Side-chain recognition between a nanobody and HypD

An arginine, set on a strand directly beside a glutamate, distinguished the site studied on the hydrogenase maturation factor HypD. Such a side chain offers both a positive charge and a long surface for packing. Nearby helices mixed nonpolar and charged residues.

Target sequence: MKFASEFRDPALAKGLLAEIARLADQIGATAEKPVHIMEICGGHTHSIFRYGLDKLIHPGIEFIHGPGCPVCVLPRARVDECIEIAGRPEVIFCTFGDAMRVPGSKLSLMQAKAAGADIRMVYSPLDALELARRNPGREVVFFGLGFETTTPSTALAIQQAAREGLANFSVFCNHITVPEPIRALLDDPYMRLDGFIGPGHVSMVIGIHPYDFIAEDYGKPLVVAGFEPTDLLQSVLMVLRQISQGRAAIENQYARVVPEHGNRVSLAAIADVYERRPSFEWRGLGEIDASGLRIRAAYRAHDAEEKFGVGYAGQRAAVEEAEGCACGAVMTGRMKPVACAQFGKGCTPEMPLGALMVSSEGACAAYWQYGGARAAE

Starting nanobody: EVQLVESGGRLVRTGGSLRLSCAASGFIFSEYGMGWFRQAPGKEREVVASINYKGNKTYHADFVKGRFTISRDNAKNTVYLQMNSLKPEDTAVYYCAKDFVLNFQGPVDYWGQGTQVTVSS

The two are predicted to dock like this:
């Protein structure tokens, strides 16, 4: 095992792999009839490919890469709306770097920046808040992108801007939630999912109980996992134990970090600033009820959709996915990245056709980066 | 539009019983946790009881345990608080609350208008 020596505890990893193989055989899992385990978080996707866990694990276990990467599910129409805002001469548009290369209908944000839009890469919403303080004659707009891991810091920035009376700071809110797309996937009659590796960082905020419906209503086990290879292997083992016993529960492998009830301060900030949208578009998945967040009326002065009349506050055009892009099929586990006709041809990290090739946590990008190197060894 | 409308608050004697109801609308009721809170004059609002989206998991504060029971009827979009063995200390405005998440963990997403419960000596 060439990659087992890269683990922090190789002896533990070998023991876990052996026990996983024993349970997989006991369940009757084979390459022809695999147990399908979805990892929801993009950080788990990255760790699985980085350490070759998909190759080291029993052939009867198949990982399905879920929608837990916010860049990966960013619709083309939302990129177009960002570019519309950023094209205004008074606007400084602030974004995380990985969103800059996501293809819109015609341009990415990086291309719009090259064409003269004032677009700045930031590392937190507080960087954008500081820009607003330093530039009182400009409109500073932060692109609020991410799941519940990032949602609290954006909320705190909005609250701080309101306390300071900082009228030139606003957020274009594209914050989304984890449980709702999982329900949408489980309701899809063509999805075959046997168990889940739950997100580690999102669960630090929301706890483990928002996943209860997965076990109680759908009969599927979920294990909230850490990001080390042994965390992931132990979590797979915990999922397989539940399956072998005919039970489904939500278990917390990452209890050293993830509190059972989440972070109440973070949840309070989220509830103060945001409400759920009735419906929200996900790239490759369509509209999902209650899955997106919008800024509450009390903070409307800091809502860029309202301020500039774009997005859900304006007219939205339907935007088709690029010809030949199979992001939806990859994200729902119906296709592997390598089976996409555009992989390595019309879609590369340098020239991404779809969002899954942009972020290192996207399945296509992870396979591009790590798949060839592991095959050569 | 989310609306929570409490009813059933009134004057009762010590040792008496009362049932509060909260009619919910404007959201998919069966997907969210619900709770009852109370606020006595000059005090902070405090959790009394909570119930998850299905009604199969509940929490009751220690000061009401064994006396109050939260329940829900998802077919009627209604959450209830059965209040038995009432004490003067239970005198408060009682609020229905919708959680932001599937299981009630706090924080509260939406509040009702409240219903007054008064327990006489």
């Amino acid at each position: 095992m060439k990659f087992a020596s890269e683990f922090r505890d190789p002896a533990l990893a070998k023991g876990l792999l052996a026990e996983i193989a024993r349970l997989a055989d006991q369940i009757g899992a084979t390459a022809e009839k695999p147990v399908h385990i979805m990892e929801i978080c993009g950080g788990h996707t990255h760790s699985i490919f980085r350490y070759g866990l998909d190759k080291l694990i029993h052939p009867g276990i198949e990982f399905i890469h879920g929608p837990g990467c916010p860049v990966c599910v960013l619709p083309r129409a939302r990129v177009d709306e960002c570019i519309e805002i950023a094209g205004r001469p008074e606007v400084i548009f602030c974004t995380f770097g990985d969103a800059m290369r996501v293809p819109g209908s015609k341009l990415s944000l990086m291309q719009a920046k090259a064409a003269g839009a004032d677009i700045r890469m930031v590392y937190s919403p507080l960087d954008a808040l500081e820009l607003a303080r330093r530039n009182p004659g400009r409109e500073v707009v932060f692109f609020g992108l991410g799941f519940e891991t990032t949602t609290p810091s954006t909320a705190l920035a909005i609250q701080q801007a309101a306390r300071e009376g900082l009228a030139n700071f606003s957020v274009f809110c594209n914050h989304i939630t984890v449980p709702e797309p999982i329900r949408a996937l489980l309701d899809d009659p063509y999805m075959r999912l046997d168990g889940f590796i739950g997100p580690g960082h999102v669960s630090m905020v929301i706890g483990i109980h928002p996943y209860d419906f997965i076990a109680e209503d759908y009969g599927k086990p979920l294990v909230v996992a850490g990001f080390e290879p042994t965390d992931l292997l132990q979590s797979v083992l915990m999922v397989l134990r539940q399956i072998s016993q005919g039970r489904a529960a939500i278990e917390n492998q990452y209890a050293r970090v993830v509190p059972e009830h989440g972070n109440r301060v973070s949840l309070a900030a989220i509830a103060d600033v945001y409400e759920r949208r009735p419906s929200f578009e996900w790239r490759g998945l369509g509209e999902i009820d209650a899955s997106g967040l919008r800024i509450r009326a009390a903070y409307r002065a800091h809502d860029a959709e309202e301020k500039f009349g774009v997005g859900y506050a304006g007219q939205r055009a339907a935007v088709e996915e690029a010809e030949g892009c199979a992001c939806g099929a990859v994200m729902t586990g119906r296709m592997k990245p390598v089976a996409c006709a555009q992989f390595g041809k019309g879609c590369t990290p340098e020239m991404p056709l779809g969002a899954l090739m942009v972020s290192s946590e996207g399945a296509c990008a992870a396979y591009w980066q790590y798949g060839g190197a592991r095959a050569a060894e | 539009e989310v609306q929570l409308v409490e009813s059933g608050g009134r004057l009762v004697r010590t040792g008496g019983s009362l049932r509060l109801s909260c009619a919910a609308s404007g959201f998919i009721f069966s997907e969210y946790g619900m709770g009852w809170f109370r606020q006595a004059p000059g005090k902070e609002r405090e959790v009394v009881a909570s119930i998850n989206y299905k009604g199969n998991k509940t929490y009751h504060a220690d000061f009401v345990k064994g006396r109050f029971t939260i329940s829900r009827d998802n077919a009627k979009n209604t959450v209830y608080l059965q209040m038995n063995s009432l004490k003067p200390e239970d005198t408060a405005v009682y609020y229905c609350a919708k959680d932001f998440v599937l299981n009630f963990q706090g924080p509260v997403d939406y509040w009702g208008q409240g219903t007054q419960v008064t327990v006489s000596s």

All structures and binding outcomes described here were computed rather than measured. Residues are numbered sequentially along each chain, without an antibody numbering scheme. Each mutant was made from the best design so far, the incumbent, and compared with it. The first incumbent was the starting nanobody, which could not be placed reliably on HypD.

1. I28P, in CDR1, was inferior by the score. Neither the isoleucine nor the proline version had a dependable pose, so contacts could not explain the difference. The starting design remained the incumbent.

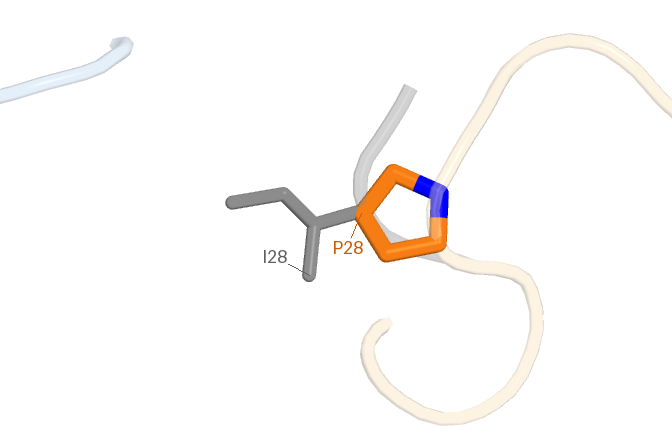
I28P is shown with the old side chain gray and the new one orange; target residues, blue in close-ups, are too distant to appear here. These views use one predicted model apiece and draw its polar contacts as dashes; the text follows the consensus of the predictions, so the two can differ.

2. G106Y, in CDR3, was predicted to bind worse and was dropped. Replacing glycine adds bulk and restricts the backbone, but with both structures uncertain, neither effect could be identified as the cause.

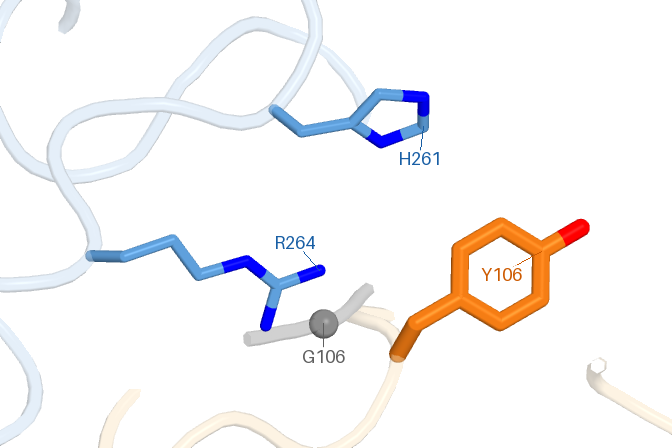
G106Y is shown near target H261 and R264, with the old binder laid onto the new pose.

3. I28K, in CDR1, was far superior by the score and became the incumbent. The nanobody now took a well-defined position, in which its K28 formed a salt bridge with target D289. Neither isoleucine nor proline can pair with a carboxylate in this way, which suggested that the charge helped to orient the binder.

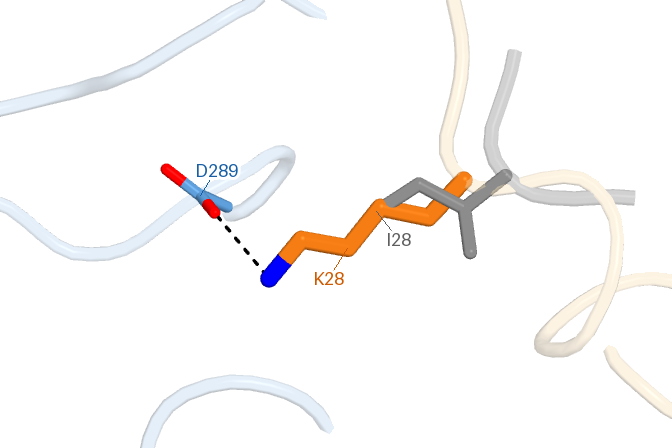
I28K is shown with target D289.

4. With F100G, in CDR3, predicted binding was far worse. The incumbent's F100 lay against target I270 and A271, and its backbone hydrogen-bonded to the strand arginine, target R276. Glycine left no reliable pose, probably because the ring had anchored the loop on this nonpolar part of a helix. Phenylalanine was kept.

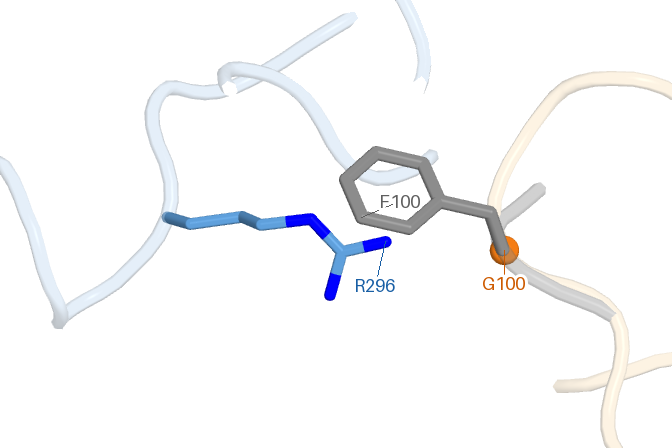
F100G is shown near target R296, with the old binder superimposed on the new pose.

5. The CDR3 double mutant P107V/D109E was inferior by the score and was set aside. Binder P107 had touched target L267 and A271, whereas valine retained only L267. Binder E109 kept the backbone hydrogen bond to target R296 but lacked the aspartate's salt bridge to it, instead resting on target R276 and bonding to its backbone. Elsewhere, binder Y53 and Q105 gained hydrogen bonds to target E216 and H261, respectively, while binder E1 approached the like charge of target E275. The costs apparently outweighed the gains, although neither change could be blamed alone.

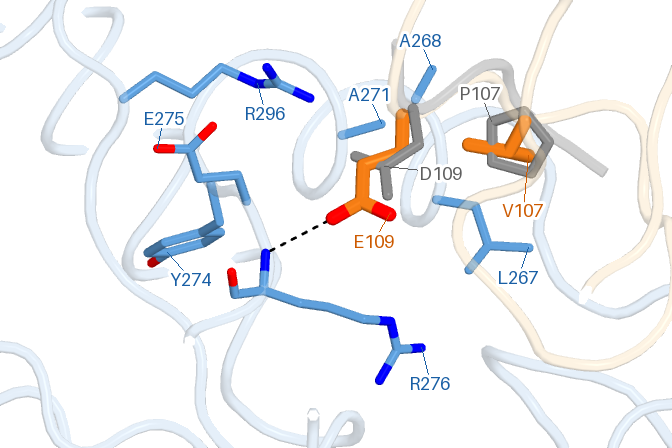
P107V/D109E is shown among target residues including L267, A271, E275, R276 and R296.

6. Y32V/Y110H, spanning CDR1 and CDR3, was predicted to bind far worse. In the incumbent, Y32 leaned on target R276 and Y110 hydrogen-bonded to target E275. The mutant could not be positioned with confidence. Either tyrosine, or both, may have been needed to hold this strand, and both were retained.

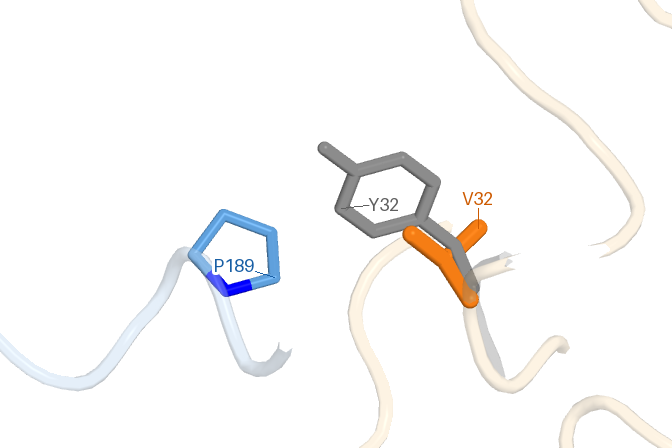
Y32V is shown near target P189, with the old binder laid onto the new pose.

7. F100A, in CDR3, proved far inferior by the score and was discarded. As with glycine, a pose with the ring against target I270 and A271 gave way to an uncertain one. Because alanine lacks glycine's unusual flexibility, the missing ring was the likelier explanation for both results.

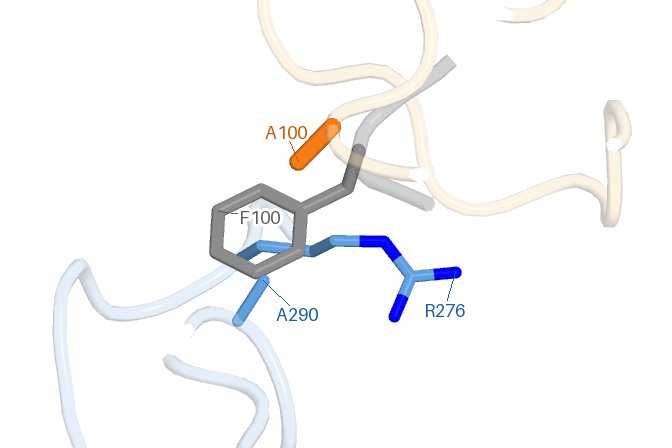
F100A is shown near target R276 and A290, with the old binder overlaid on the new pose.

8. N103S, in CDR3, was predicted to bind better and was carried forward. Asparagine had packed against target H209, while serine only grazed H209 and P210, and binder D109 lost its salt bridge to target R296. A smaller residue may have eased the fit of the loop, but the contacts did not explain the gain.

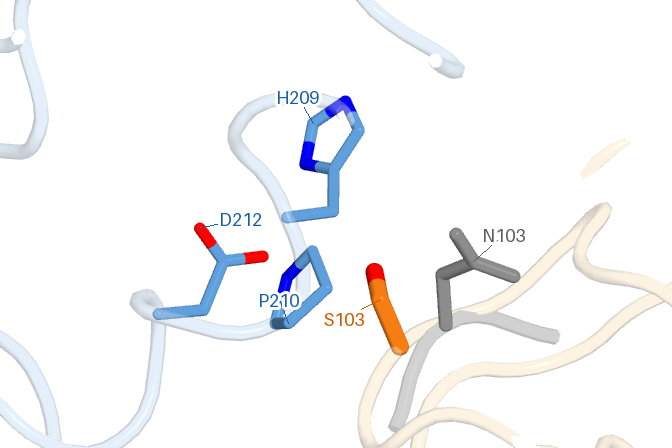
N103S is shown with target H209, P210 and D212.

9. F104Y, in CDR3, was about level with the incumbent by the score. Tyrosine preserved the ring's contact with target H209 and also reached target H261. Binder F100 gained contact with target Y274, and binder D109 recovered its salt bridge to target R296. The hydroxyl thus seemed tolerated, but the added contacts brought no clear advantage, and phenylalanine stayed.

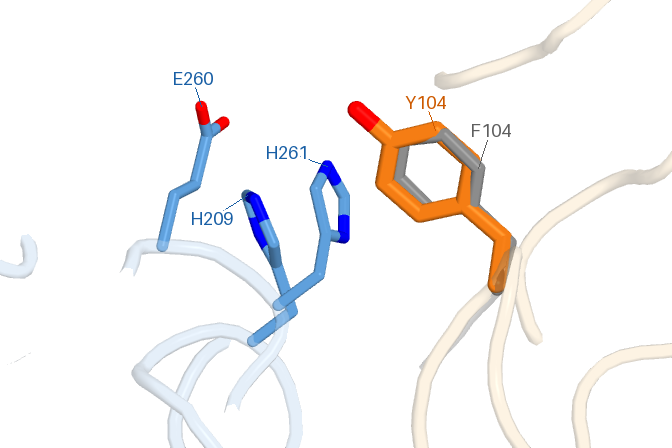
F104Y is shown with target H209, E260 and H261.

10. F104Q, at the same position, was far inferior by the score and was rejected. Phenylalanine had rested against target H209, whereas the glutamine mutant found no convincing placement. Since tyrosine had been accepted, loss of the flat aromatic surface was a more plausible cause than the mere presence of a polar group.

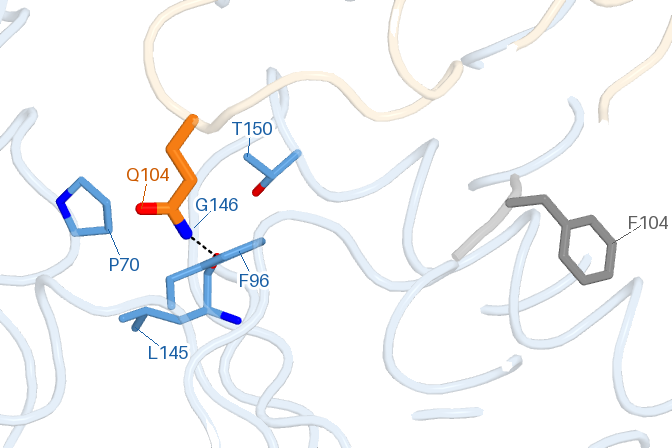
F104Q is shown near target P70, F96, L145, G146 and T150, with the old binder laid onto the new pose.

11. V108E, in CDR3, made predicted binding far worse, and the incumbent stood. Valine had only brushed target A271, yet with glutamate the pose became uncertain. So light a contact did not account for the loss. The valine may have supported the shape of the loop, or a charge may have been unwelcome beside a nonpolar patch.

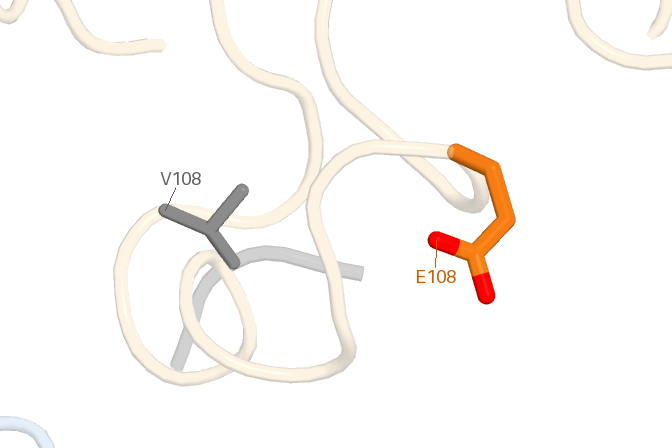
V108E is shown with the old binder superimposed on the new pose and no target residue near enough to draw.

12. F104W, in CDR3, was superior by the score and became the incumbent. Phenylalanine had contacted target H209, but tryptophan made no consistent contact with HypD in this model, leaving the gain unexplained by direct packing. Taken together, the variants suggested a preference for an aromatic residue here, perhaps partly to organize the loop.

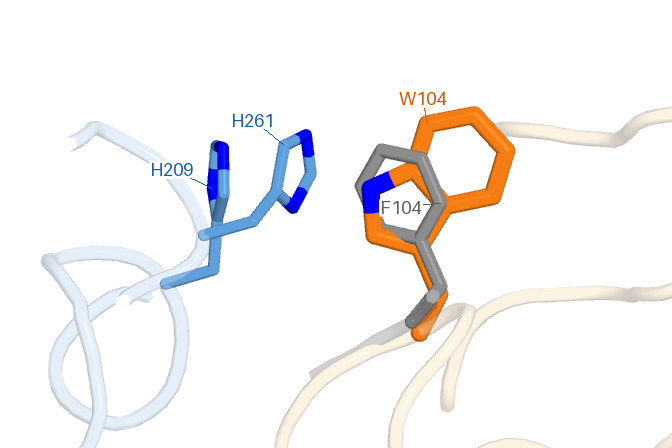
F104W is shown with target H209 and H261.

13. The neighboring CDR3 change Q105Y was predicted to bind far worse and was not kept. Binder Q105 had made a backbone hydrogen bond to target R264, and the mutant had no trustworthy pose. Tyrosine could in principle form the same bond, so its rigid bulk may have disturbed the loop instead.

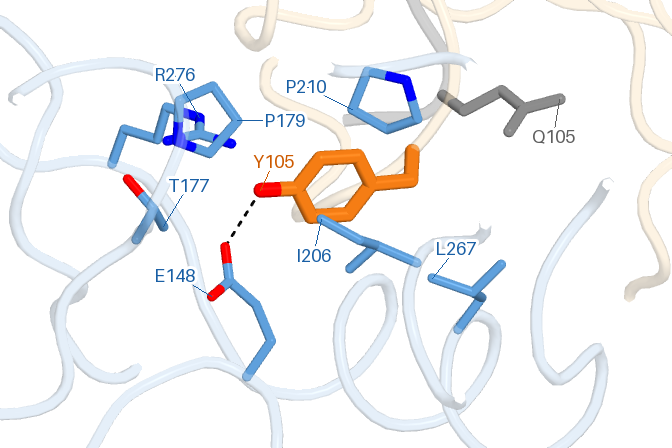
Q105Y is shown near target residues including E148, P179, I206 and P210, with the old binder overlaid on the new pose.

14. V101Y, in CDR3, was predicted to bind better and was adopted. Valine had only skimmed target P210, L267 and R276. Tyrosine settled against target E148, P179, I206 and P210 and hydrogen-bonded to E148. Binder F100 meanwhile exchanged packing with target A271 for packing with R276. The gain probably reflected a well-matched side chain, with a ring for the nonpolar residues and a hydroxyl for the acid.

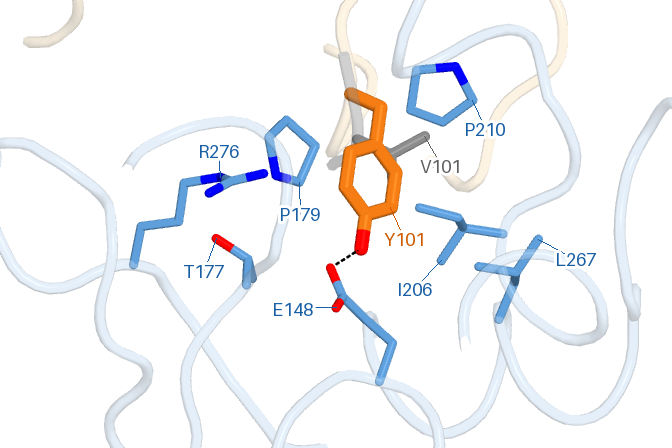
V101Y is shown with target E148, T177, P179, I206, P210, L267 and R276.

15. F100Y, in CDR3, was far inferior by the score and was discarded. Tyrosine kept phenylalanine's contacts with target I270, R276 and L293, added A271, and hydrogen-bonded to the target backbone at Y274 and E275. Binder Q105 gained contact with target H209, and binder D109 a salt bridge to target R296. In CDR2, however, K54 and N56 lost their links to target E216, and K57 lost its salt bridge to target D212. Satisfying the hydroxyl may have shifted the nanobody, improving the local fit at the expense of another loop.

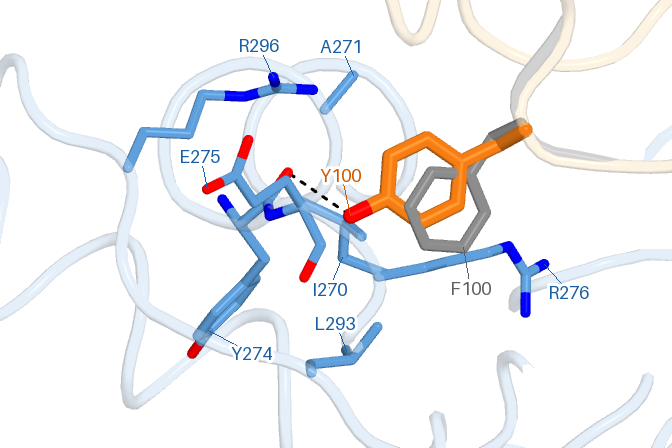
F100Y is shown with target I270, A271, Y274, E275, R276, L293 and R296.

The best design overall was mutant 14, which carried I28K/V101Y/N103S/F104W. It had a confidently modelled interface and was predicted to bind far better than the start.

Final nanobody: EVQLVESGGRLVRTGGSLRLSCAASGFKFSEYGMGWFRQAPGKEREVVASINYKGNKTYHADFVKGRFTISRDNAKNTVYLQMNSLKPEDTAVYYCAKDFYLSWQGPVDYWGQGTQVTVSS

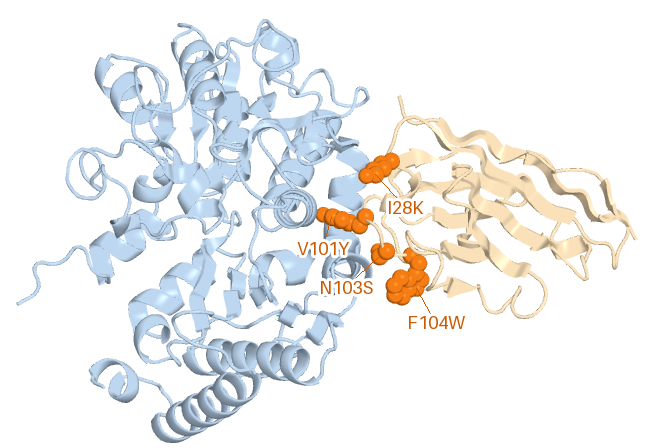
The final complex is shown with HypD pale blue, the nanobody pale orange and the side chains of I28K/V101Y/N103S/F104W as orange spheres.

The predictions favored a binder that covered the nonpolar parts of this site with CDR3. Its F100 lay on target I270, R276 and L293, its Y101 combined ring packing with a hydrogen bond to target E148, its L102 met target P210 and F213, and its P107 met target L267 and A271. Binder position 103 did better with small serine than with asparagine. Position 104 favored an aromatic residue, especially tryptophan, which contacted target H209 in the final model.

Polar partners completed the modelled interface. Binder Y53, K54, N56 and K57 faced the acidic target patch of D212, E216 and D217, and binder E31 paired with target R183, although none of these was varied. Binder tyrosines 32 and 110, tested only together, held target R276 and E275. Lysine was strongly preferred at binder position 28, even though its salt bridge was not among the final contacts.

The predictions argued against removing or hydroxylating the binder's ring at 100, giving up the ring at 104, and placing tyrosine at 105 or glutamate at 108. Above all, they favored a CDR3 fit that left CDR2 paired with the target's acidic patch.